The target is a YueH-like protein from Salinicoccus.

Target sequence: MLQIQTSINDARMPVFIFPHEERNTYIVSIPDMNFSLEYSRALTEADQAEEIVLHLFNVMDEAACEAVARDITRATSTK

Starting nanobody, numbered sequentially along the chain, as is the target: EVQLVESGGGLVQAGGSLRLSCVASGITISDHYLAWYRQPPGNERDWVATIGSRRTAYADSVKGRFTVSRDNAKNTLYLQMNSLEPEDTATYYCWDFRNQIWGQGTLVTVSS

A model of the two together, with the target as the first chain:
């Protein structure tokens, strides 16, 4: 499990990233936003980022969604 | 001025199909995240689907039955609704994320 910090509206928030080996997915949780998402690890990095944005947009503005998605995909690509 | 205009709503029998359109002006739809929402009578507005540049995401309740697409030449977003159920009865809205602009909605009624 990975844990990172991300910035949303100038507040730093923990993001929890769980690699699910059997399903070949990541499970992402942002508890402070009451957000969770499961998506395929087989997607390209760009497609993973867009999948995250497509589910975040209703809780934050577009720039924030893209920044959070980059933080998450950057963390998973460095492993 | 950004404007979104939905059309294609109506009365349809359960199990039927309907295609909704959302014509955009003031934006180029291929450059924007666009979404469909619906508001059942007496309820809150619920997310249905979002389309980005390469991917589309769907609410679990509509996966496999609804498909979002767009025609960039007509600057139009579509929602193809198949296997309609009475629970799909709602006013359907398109929404542009960047400008935070809603269309005026189109009513879909699914009868049993």
């Amino acid at each position: 499990m990975l844990q990172i910090q991300t910035s949303i509206n100038d507040a730093r928030m923990p993001v929890f990233i769980f690699p699910h080996e059997e399903r070949n997915t990541y499970i992402v949780s942002i508890p402070d936003m009451n957000f969770s998402l499961e998506y395929s690890r087989a997607l390209t990095e760009a497609d993973q980022a867009e999948e995250i944005v497509l589910h975040l947009f209703n809780v934050m503005d577009e720039a924030a969604c893209e920044a959070v998605a980059r933080d998450i995909t950057r963390a998973t690509s460095t492993k | 001025e950004v404007q979104l205009v939905e059309s294609g709503g109506g009365l349809v029998q359960a199990g039927g199909s309907l295609r909704l359109s959302c014509v955009a002006s003031g934006i180029t739809i291929s450059d924007h995240y666009l979404a469909w929402y619906r508001q059942p009578p007496g309820n809150e507005r619920d997310w249905v689907a979002t389309i980005g540049s390469r991917r589309t995401a769907y609410a679990d309740s509509v996966k496999g039955r609804f498909t979002v697409s767009r025609d960039n030449a007509k600057n139009t977003l579509y929602l193809q609704m198949n296997s309609l159920e009475p629970e799909d009865t709602a006013t359907y809205y398109c929404w542009d994320f960047r400008n935070q602009i809603w269309g005026q909605g189109t009513l879909v009624t699914v009868s049993s």

Nothing here was measured: all structures and effects on binding are computed predictions.

## Step 1: Y33L + R98Q

The binder's Y33, in CDR1, rests against target E50, V53, L54 and E62, while R98, in CDR3, forms a salt bridge with target E62. Substituting both leaves the design about level in the prediction, so the starting sequence remains the incumbent.

The pose shifts. L33 meets target E50, V53 and F57, and Q98 finds no lasting partner. New contacts, including a salt bridge from binder R54 to target E51, may offset the losses.

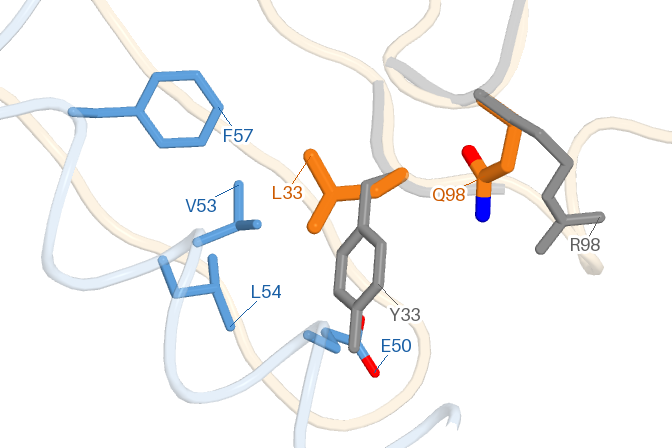
Y33L + R98Q near target E50, V53, L54 and F57, with the old binder overlaid on the new pose, old side chains in gray, new ones in orange and target residues in blue. Throughout, dashed lines are the polar contacts of just the one model drawn; only those that persist from model to model count as bonds in the text.

## Step 2: R54Q + A57T

In the binder's CDR2, R54 pairs with target D47 and lies against E50, to which it also makes a backbone hydrogen bond. Binder A57 touches target L54. The variant comes out far behind in the prediction.

No reliable pose emerges. Removing a positive charge beside an acidic surface is a plausible cause, though the threonine may contribute.

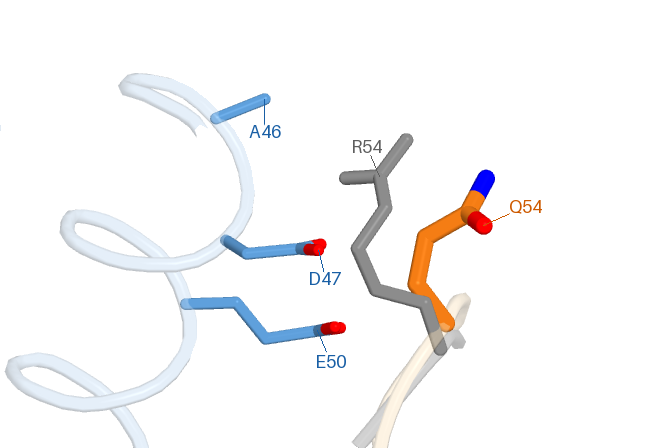
R54Q with target A46, D47 and E50.

## Step 3: R55G

The binder's R55, also in CDR2, runs along target L43, D47, E50 and E51, with a salt bridge to E51 and a backbone hydrogen bond to E50. With glycine there, the prediction puts the design behind.

Its placement on the target is uncertain. Glycine offers neither charge nor side-chain packing, and it may also loosen the loop.

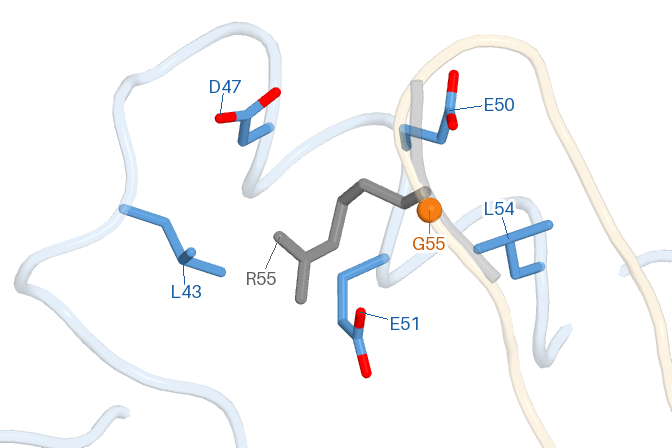
R55G with target L43, D47, E50, E51 and L54.

## Step 4: R55K + T56E

Lysine replaces the arginine that bridges to target E51, and glutamate replaces the neighboring T56, which only grazes target L54. The prediction shows no real change, and the incumbent stays.

Binder K55 keeps the salt bridge and backbone hydrogen bond, although it no longer reaches target L43. E56 remains peripheral. Set beside step 3, this suggests that a long, positive side chain matters more than arginine specifically.

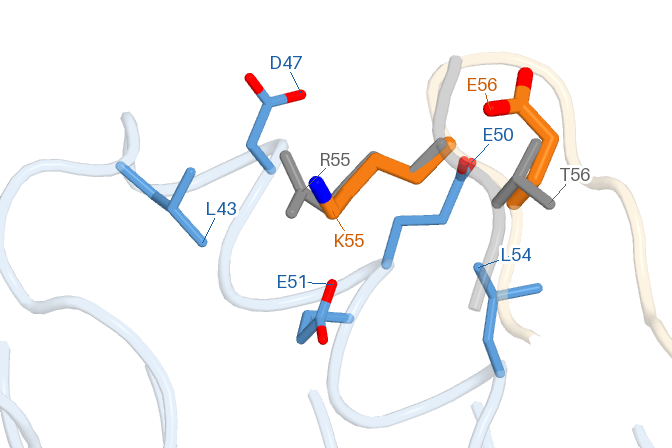
R55K + T56E with target L43, D47, E50, E51 and L54.

## Step 5: S53R + F97W

The binder's S53, in CDR2, hydrogen-bonds to target E50, and F97, in CDR3, lies against target F57, D61, E62 and C65. This pair of substitutions comes out ahead in the prediction and is carried forward.

Binder R53 retains only the backbone hydrogen bond to E50. W97 keeps the phenylalanine's partners and adds target V53 and N58. The larger ring may fill this site better, and the added positive charge may suit the acidic target, but their contributions cannot be separated.

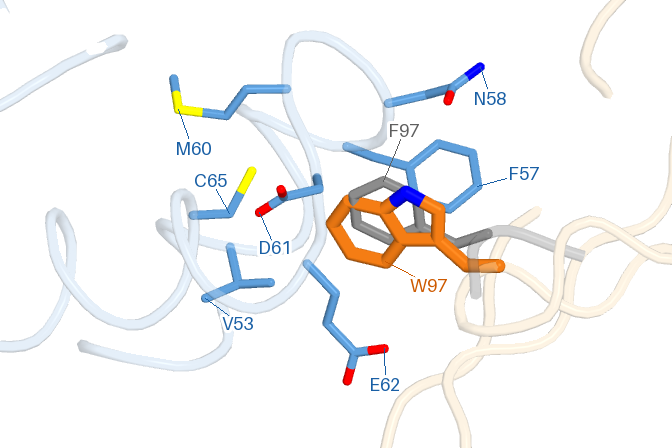
F97W with target V53, F57, N58, D61, E62 and C65.

## Step 6: A57L

The binder's A57 offers just a methyl group to target L54. Leucine moves the design ahead in the prediction, making it the new incumbent.

Binder L57 touches both L54 and H55 on the target helix. Since this is the only substitution, the gain belongs to it, probably because the longer hydrophobic side chain covers surface that alanine cannot reach.

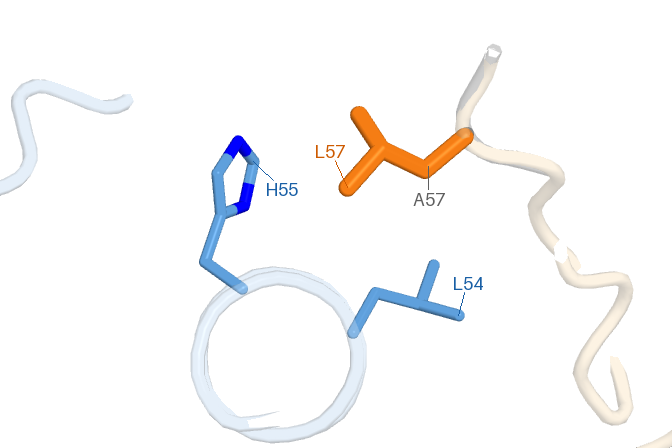
A57L with target L54 and H55.

## Step 7: G52N + R55Q

The binder's G52, in CDR2, skims target E50 and L54, while R55 supplies the salt bridge to target E51. The result falls far behind the incumbent in the prediction.

There is no dependable pose to inspect. Glutamine is long and polar but cannot form a salt bridge, and asparagine may crowd the space that glycine leaves open. Either could be responsible.

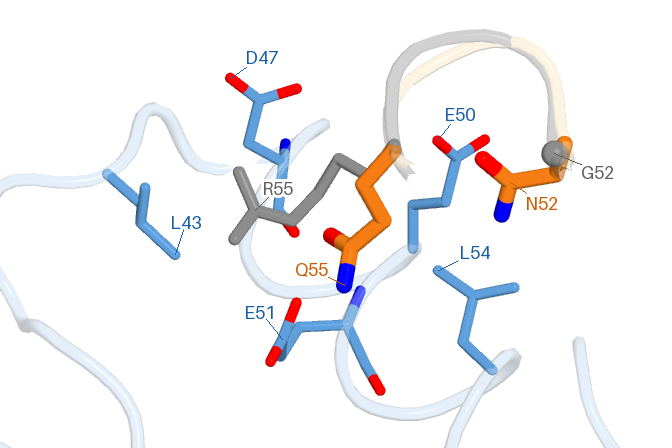
G52N + R55Q overlaid on the earlier design's pose, near target D47, E50, E51 and L54.

## Step 8: Y33T + L57I

The binder's Y33 now hydrogen-bonds to target E50 and lies across E50, V53 and L54, while binder L57 covers target L54 and H55. In the prediction, the double substitution comes out far behind.

The variant has no well-defined pose. Threonine is probably too short to span the tyrosine's site. Isoleucine is the more conservative change, but its share of the loss is unknown.

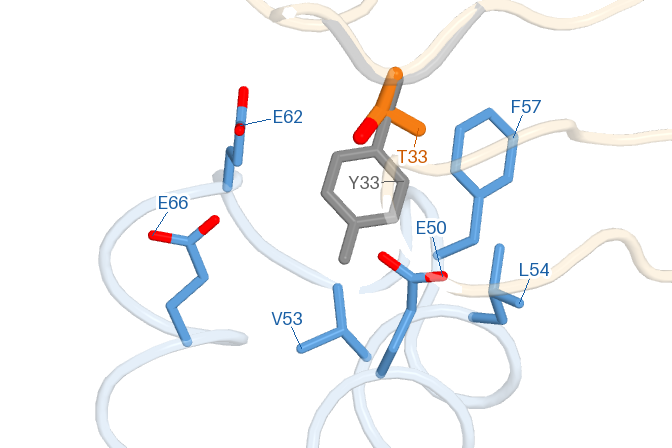
Y33T overlaid on the earlier design's pose, near target E50, V53, L54 and F57.

## Step 9: Y33W + T50A

Tryptophan replaces the tyrosine over target E50, V53 and L54, and alanine replaces the binder's T50, a CDR2 residue resting on target L54 and F57. The design ends up behind in the prediction.

W33 keeps the tyrosine's packing, reaches target E62 and trades the hydrogen bond to E50 for one to E66. Binder A50 hardly meets L54 or F57. A gap over these hydrophobic residues may outweigh anything the larger ring adds.

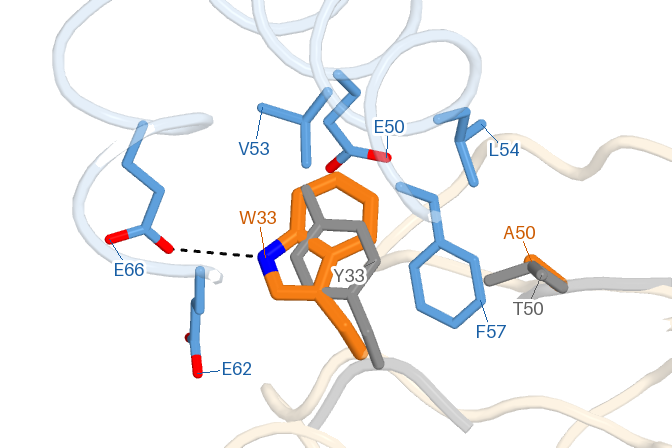
Y33W + T50A with target E50, V53, L54, F57, E62 and E66.

## Step 10: R54Y + T56S

The binder's R54 holds the salt bridge to target D47, whereas T56 only brushes target L54. With tyrosine and serine in their places, the prediction leaves the design behind the incumbent.

Y54 lies against target A46 and E50 and keeps the backbone hydrogen bond, but the salt bridge is gone. S56 is as marginal as threonine was. As in step 2, the lost charge is the likelier explanation, though neither step isolates it.

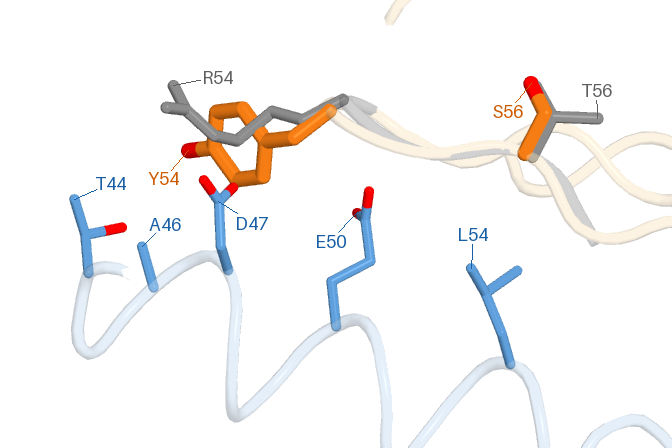
R54Y + T56S with target A46, D47, E50 and L54.

## Step 11: L57Y + W97N

Binder L57 sits on target L54 and H55, and W97 spreads across target V53, F57, N58, D61, E62 and C65. The variant comes out behind in the prediction.

Y57 keeps the leucine's partners. N97 hydrogen-bonds to the target backbone at F57, M60 and E62 but covers less surface. Binder A35, Y37 and W47 lose contact with target F57, and binder D96 comes near the like-charged E62. The new hydrogen bonds apparently do not repay these costs.

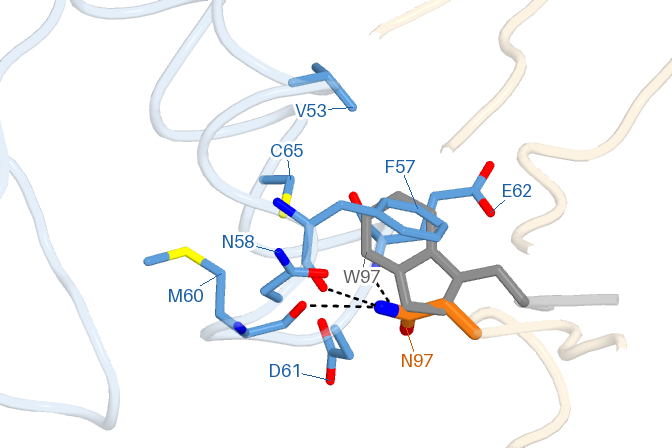
W97N with target V53, F57, N58, M60, D61, E62 and C65.

## Step 12: Y33R

Arginine alone replaces the binder tyrosine that covers target E50, V53 and L54. This puts the design behind in the prediction.

R33 forms salt bridges with target E50, E62 and E66, yet it leaves L54, as does binder T50. Binder R54 also loses its backbone hydrogen bond to E50. Burying charged groups costs favorable interactions with water, and here ion pairs seem a poor exchange for hydrophobic packing.

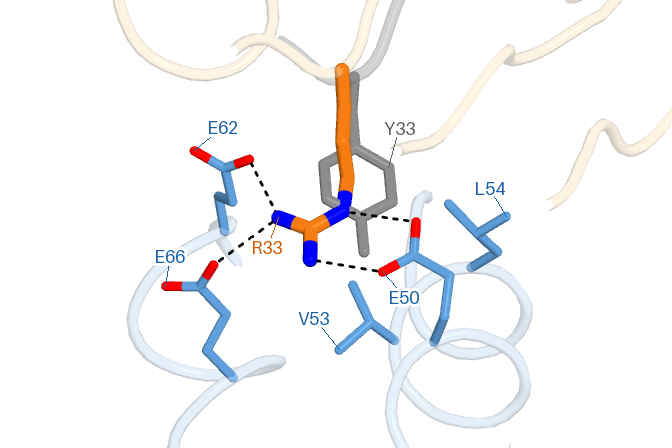
Y33R with target E50, V53, L54, E62 and E66.

## Step 13: T50Y + L57V

The binder's T50 touches target L54 and F57, and its L57 touches target L54 and H55. Enlarging one and shortening the other comes out roughly even in the prediction, so the incumbent is kept.

Binder V57 still reaches both partners. Y50 touches only target F57, which loses contact with the framework residues Y37 and W47. The new ring may simply take over their packing.

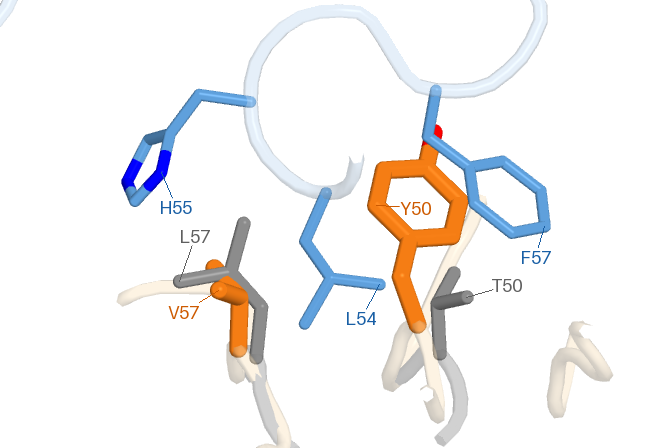
T50Y + L57V with target L54, H55 and F57.

## Step 14: R55Y + L57E

Tyrosine replaces the binder arginine paired with target E51, and glutamate replaces the leucine on target L54 and H55. The prediction places this combination far behind.

Y55 hydrogen-bonds to target D47 but makes no salt bridge. Binder E57 keeps the leucine's contacts while bringing a negative charge close to target E51. That glutamate thus loses a partner and gains a repelling neighbor, and both probably hurt.

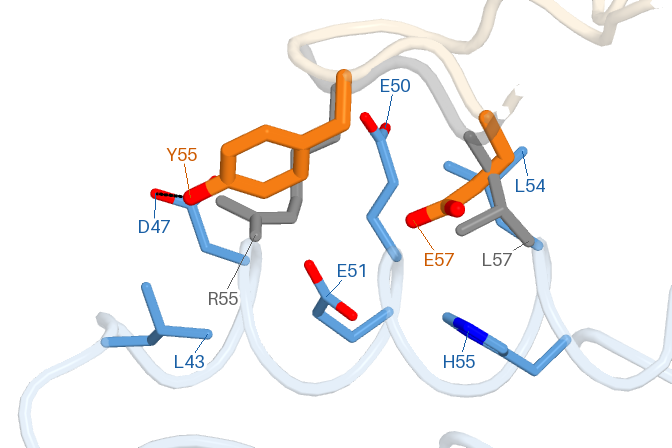
R55Y + L57E with target D47, E50, E51, L54 and H55.

## Step 15: T50M + T56S

The binder's T50 lies on target L54 and F57, while T56 sits at the fringe of L54. The design comes out ahead in the prediction and becomes the incumbent.

M50 has the same partners as threonine, and S56 remains marginal. Binder R55 regains packing against target E51, but binder A35, Y37 and W95 lose touch with target F57. These contacts do not clearly explain the gain. Flexible, nonpolar methionine may fit more snugly, though a contribution from serine cannot be excluded.

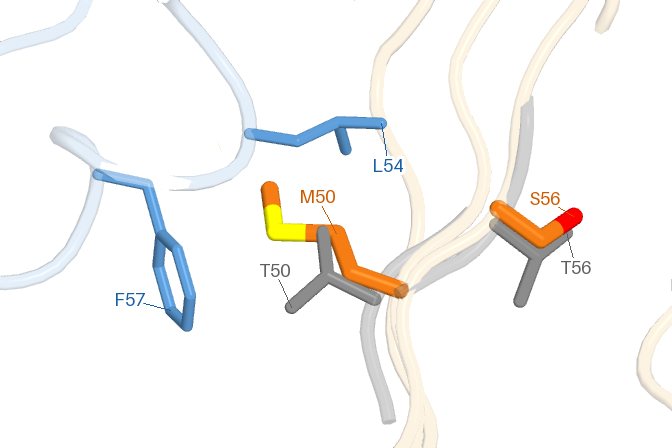
T50M + T56S with target L54 and F57.

## Step 16: Y33N + W97F

Both of these binder aromatics touch target V53, with Y33 also covering E50 and L54, and W97 covering F57, D61, E62 and C65. Shrinking them together sends the design far behind in the prediction.

N33 touches target L54 and hydrogen-bonds to E62, while F97 keeps the tryptophan's partners except V53. Neither now reaches that valine, so lost hydrophobic cover is a likely cause.

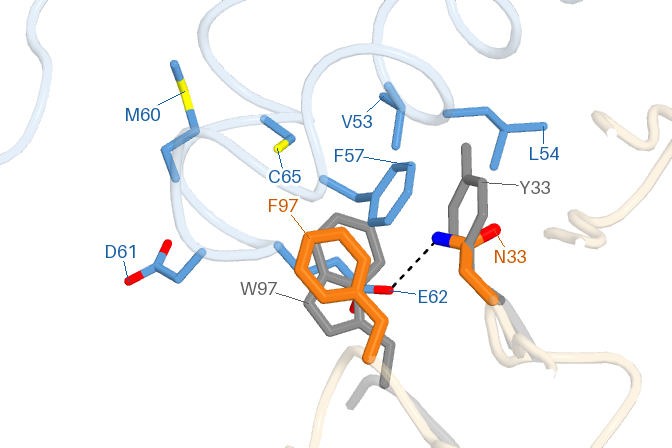
Y33N + W97F with target V53, L54, F57, D61, E62 and C65.

## Step 17: W97Q

Only the binder's tryptophan changes here, the ring that spans the target from V53 and F57 to C65. Glutamine comes out behind it in the prediction.

Q97 touches just target F57, and binder W47 loses its contact with that residue. Binder R53 gains a salt bridge to target E62, and Y33 gains packing, but evidently not enough. This single substitution supports the value of a broad aromatic surface at position 97.

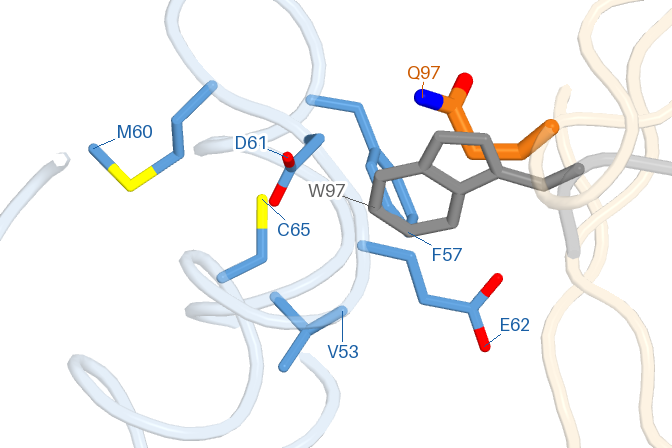
W97Q with target V53, F57, D61, E62 and C65.

## Step 18: Y33R + L57G

The binder's Y33 and L57 both rest on target L54, with the tyrosine extending to E50 and V53 and the leucine to H55. Their replacements leave the design behind in the prediction.

R33 again bridges to target E50, E62 and E66, while G57 scarcely meets L54. Binder R54 and R55 both lose their backbone hydrogen bonds to target E50. As in step 12, extra salt bridges seem unable to compensate for lost packing and hydrogen bonding.

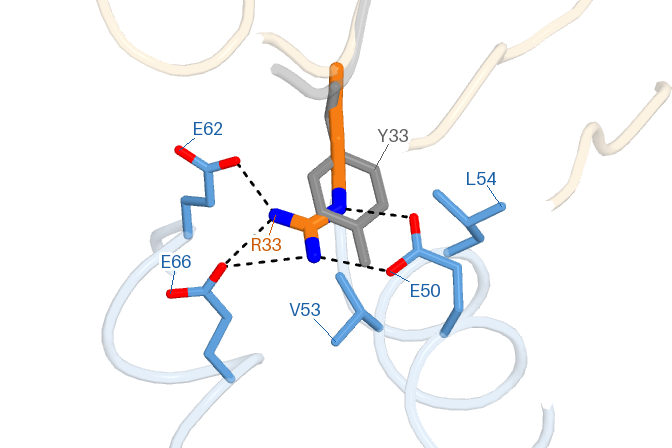
Y33R with target E50, V53, L54, E62 and E66.

## Step 19: R55Y

Tyrosine is now the sole substitution, replacing the binder arginine that lies along target L43, D47, E50 and E51. The variant comes out far behind in the prediction.

Y55 preserves the backbone hydrogen bond and most of the packing but loses target E51 entirely. Binder M50 also leaves target L54. The tyrosine could therefore account for much of the loss in step 14. Of the replacements tried here, only lysine appears in a design that holds level, which points to positive charge as the key property.

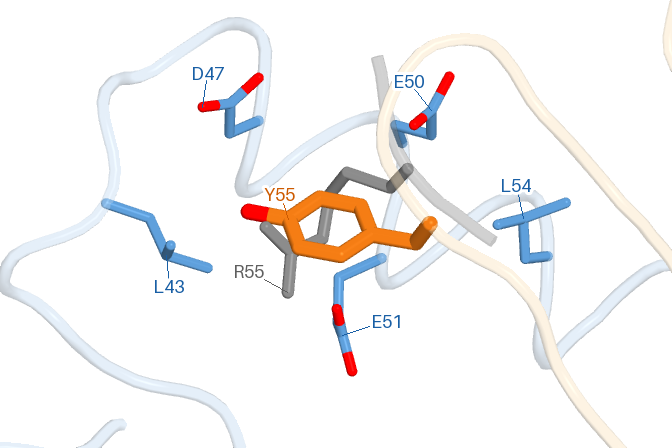
R55Y with target L43, D47, E50, E51 and L54.

## The final design

The best design is the incumbent from step 15, carrying T50M + S53R + T56S + A57L + F97W. It comes out far ahead of the starting nanobody in the prediction, with a confidently modelled interface.

Final sequence: EVQLVESGGGLVQAGGSLRLSCVASGITISDHYLAWYRQPPGNERDWVAMIGRRRSLYADSVKGRFTVSRDNAKNTLYLQMNSLEPEDTATYYCWDWRNQIWGQGTLVTVSS

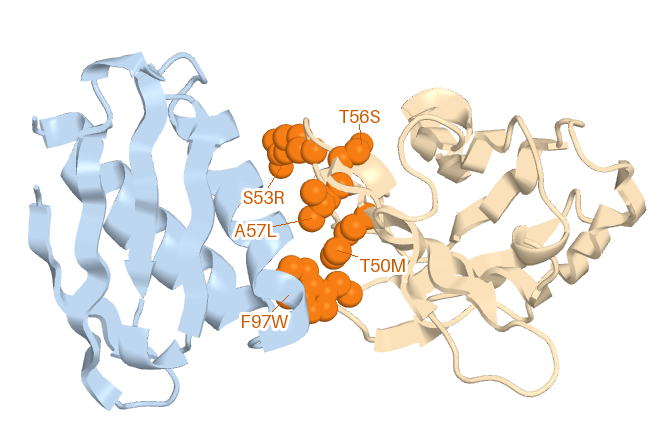
The whole final complex, with the target in pale blue, the binder in pale orange and side chains that differ from the start as orange spheres.

## What this target wants

The target presents a hydrophobic helical patch, V53, L54 and F57, flanked by acidic residues. Over that patch, the predictions favor large or nonpolar binder side chains: tyrosine at 33, tryptophan at 97, leucine at 57 and probably methionine at 50, with framework W47 also resting on target F57.

At the acidic edge, they favor positive charge, most clearly at binder position 55 facing target E51, and probably at 54 facing D47. The backbone hydrogen bonds from binder positions 53 to 55 to target E50 also appear worth preserving. Binder R98 pairs with target E62, but the evidence that it is needed is weak, and position 56 appears tolerant.

The predictions argue against neutral residues at binder position 55, small or polar replacements at 33 and 97, and probably an acidic residue at 57. They favor placing charge around the hydrophobic patch while keeping the patch itself covered, even when a substitution over it offers new salt bridges or hydrogen bonds.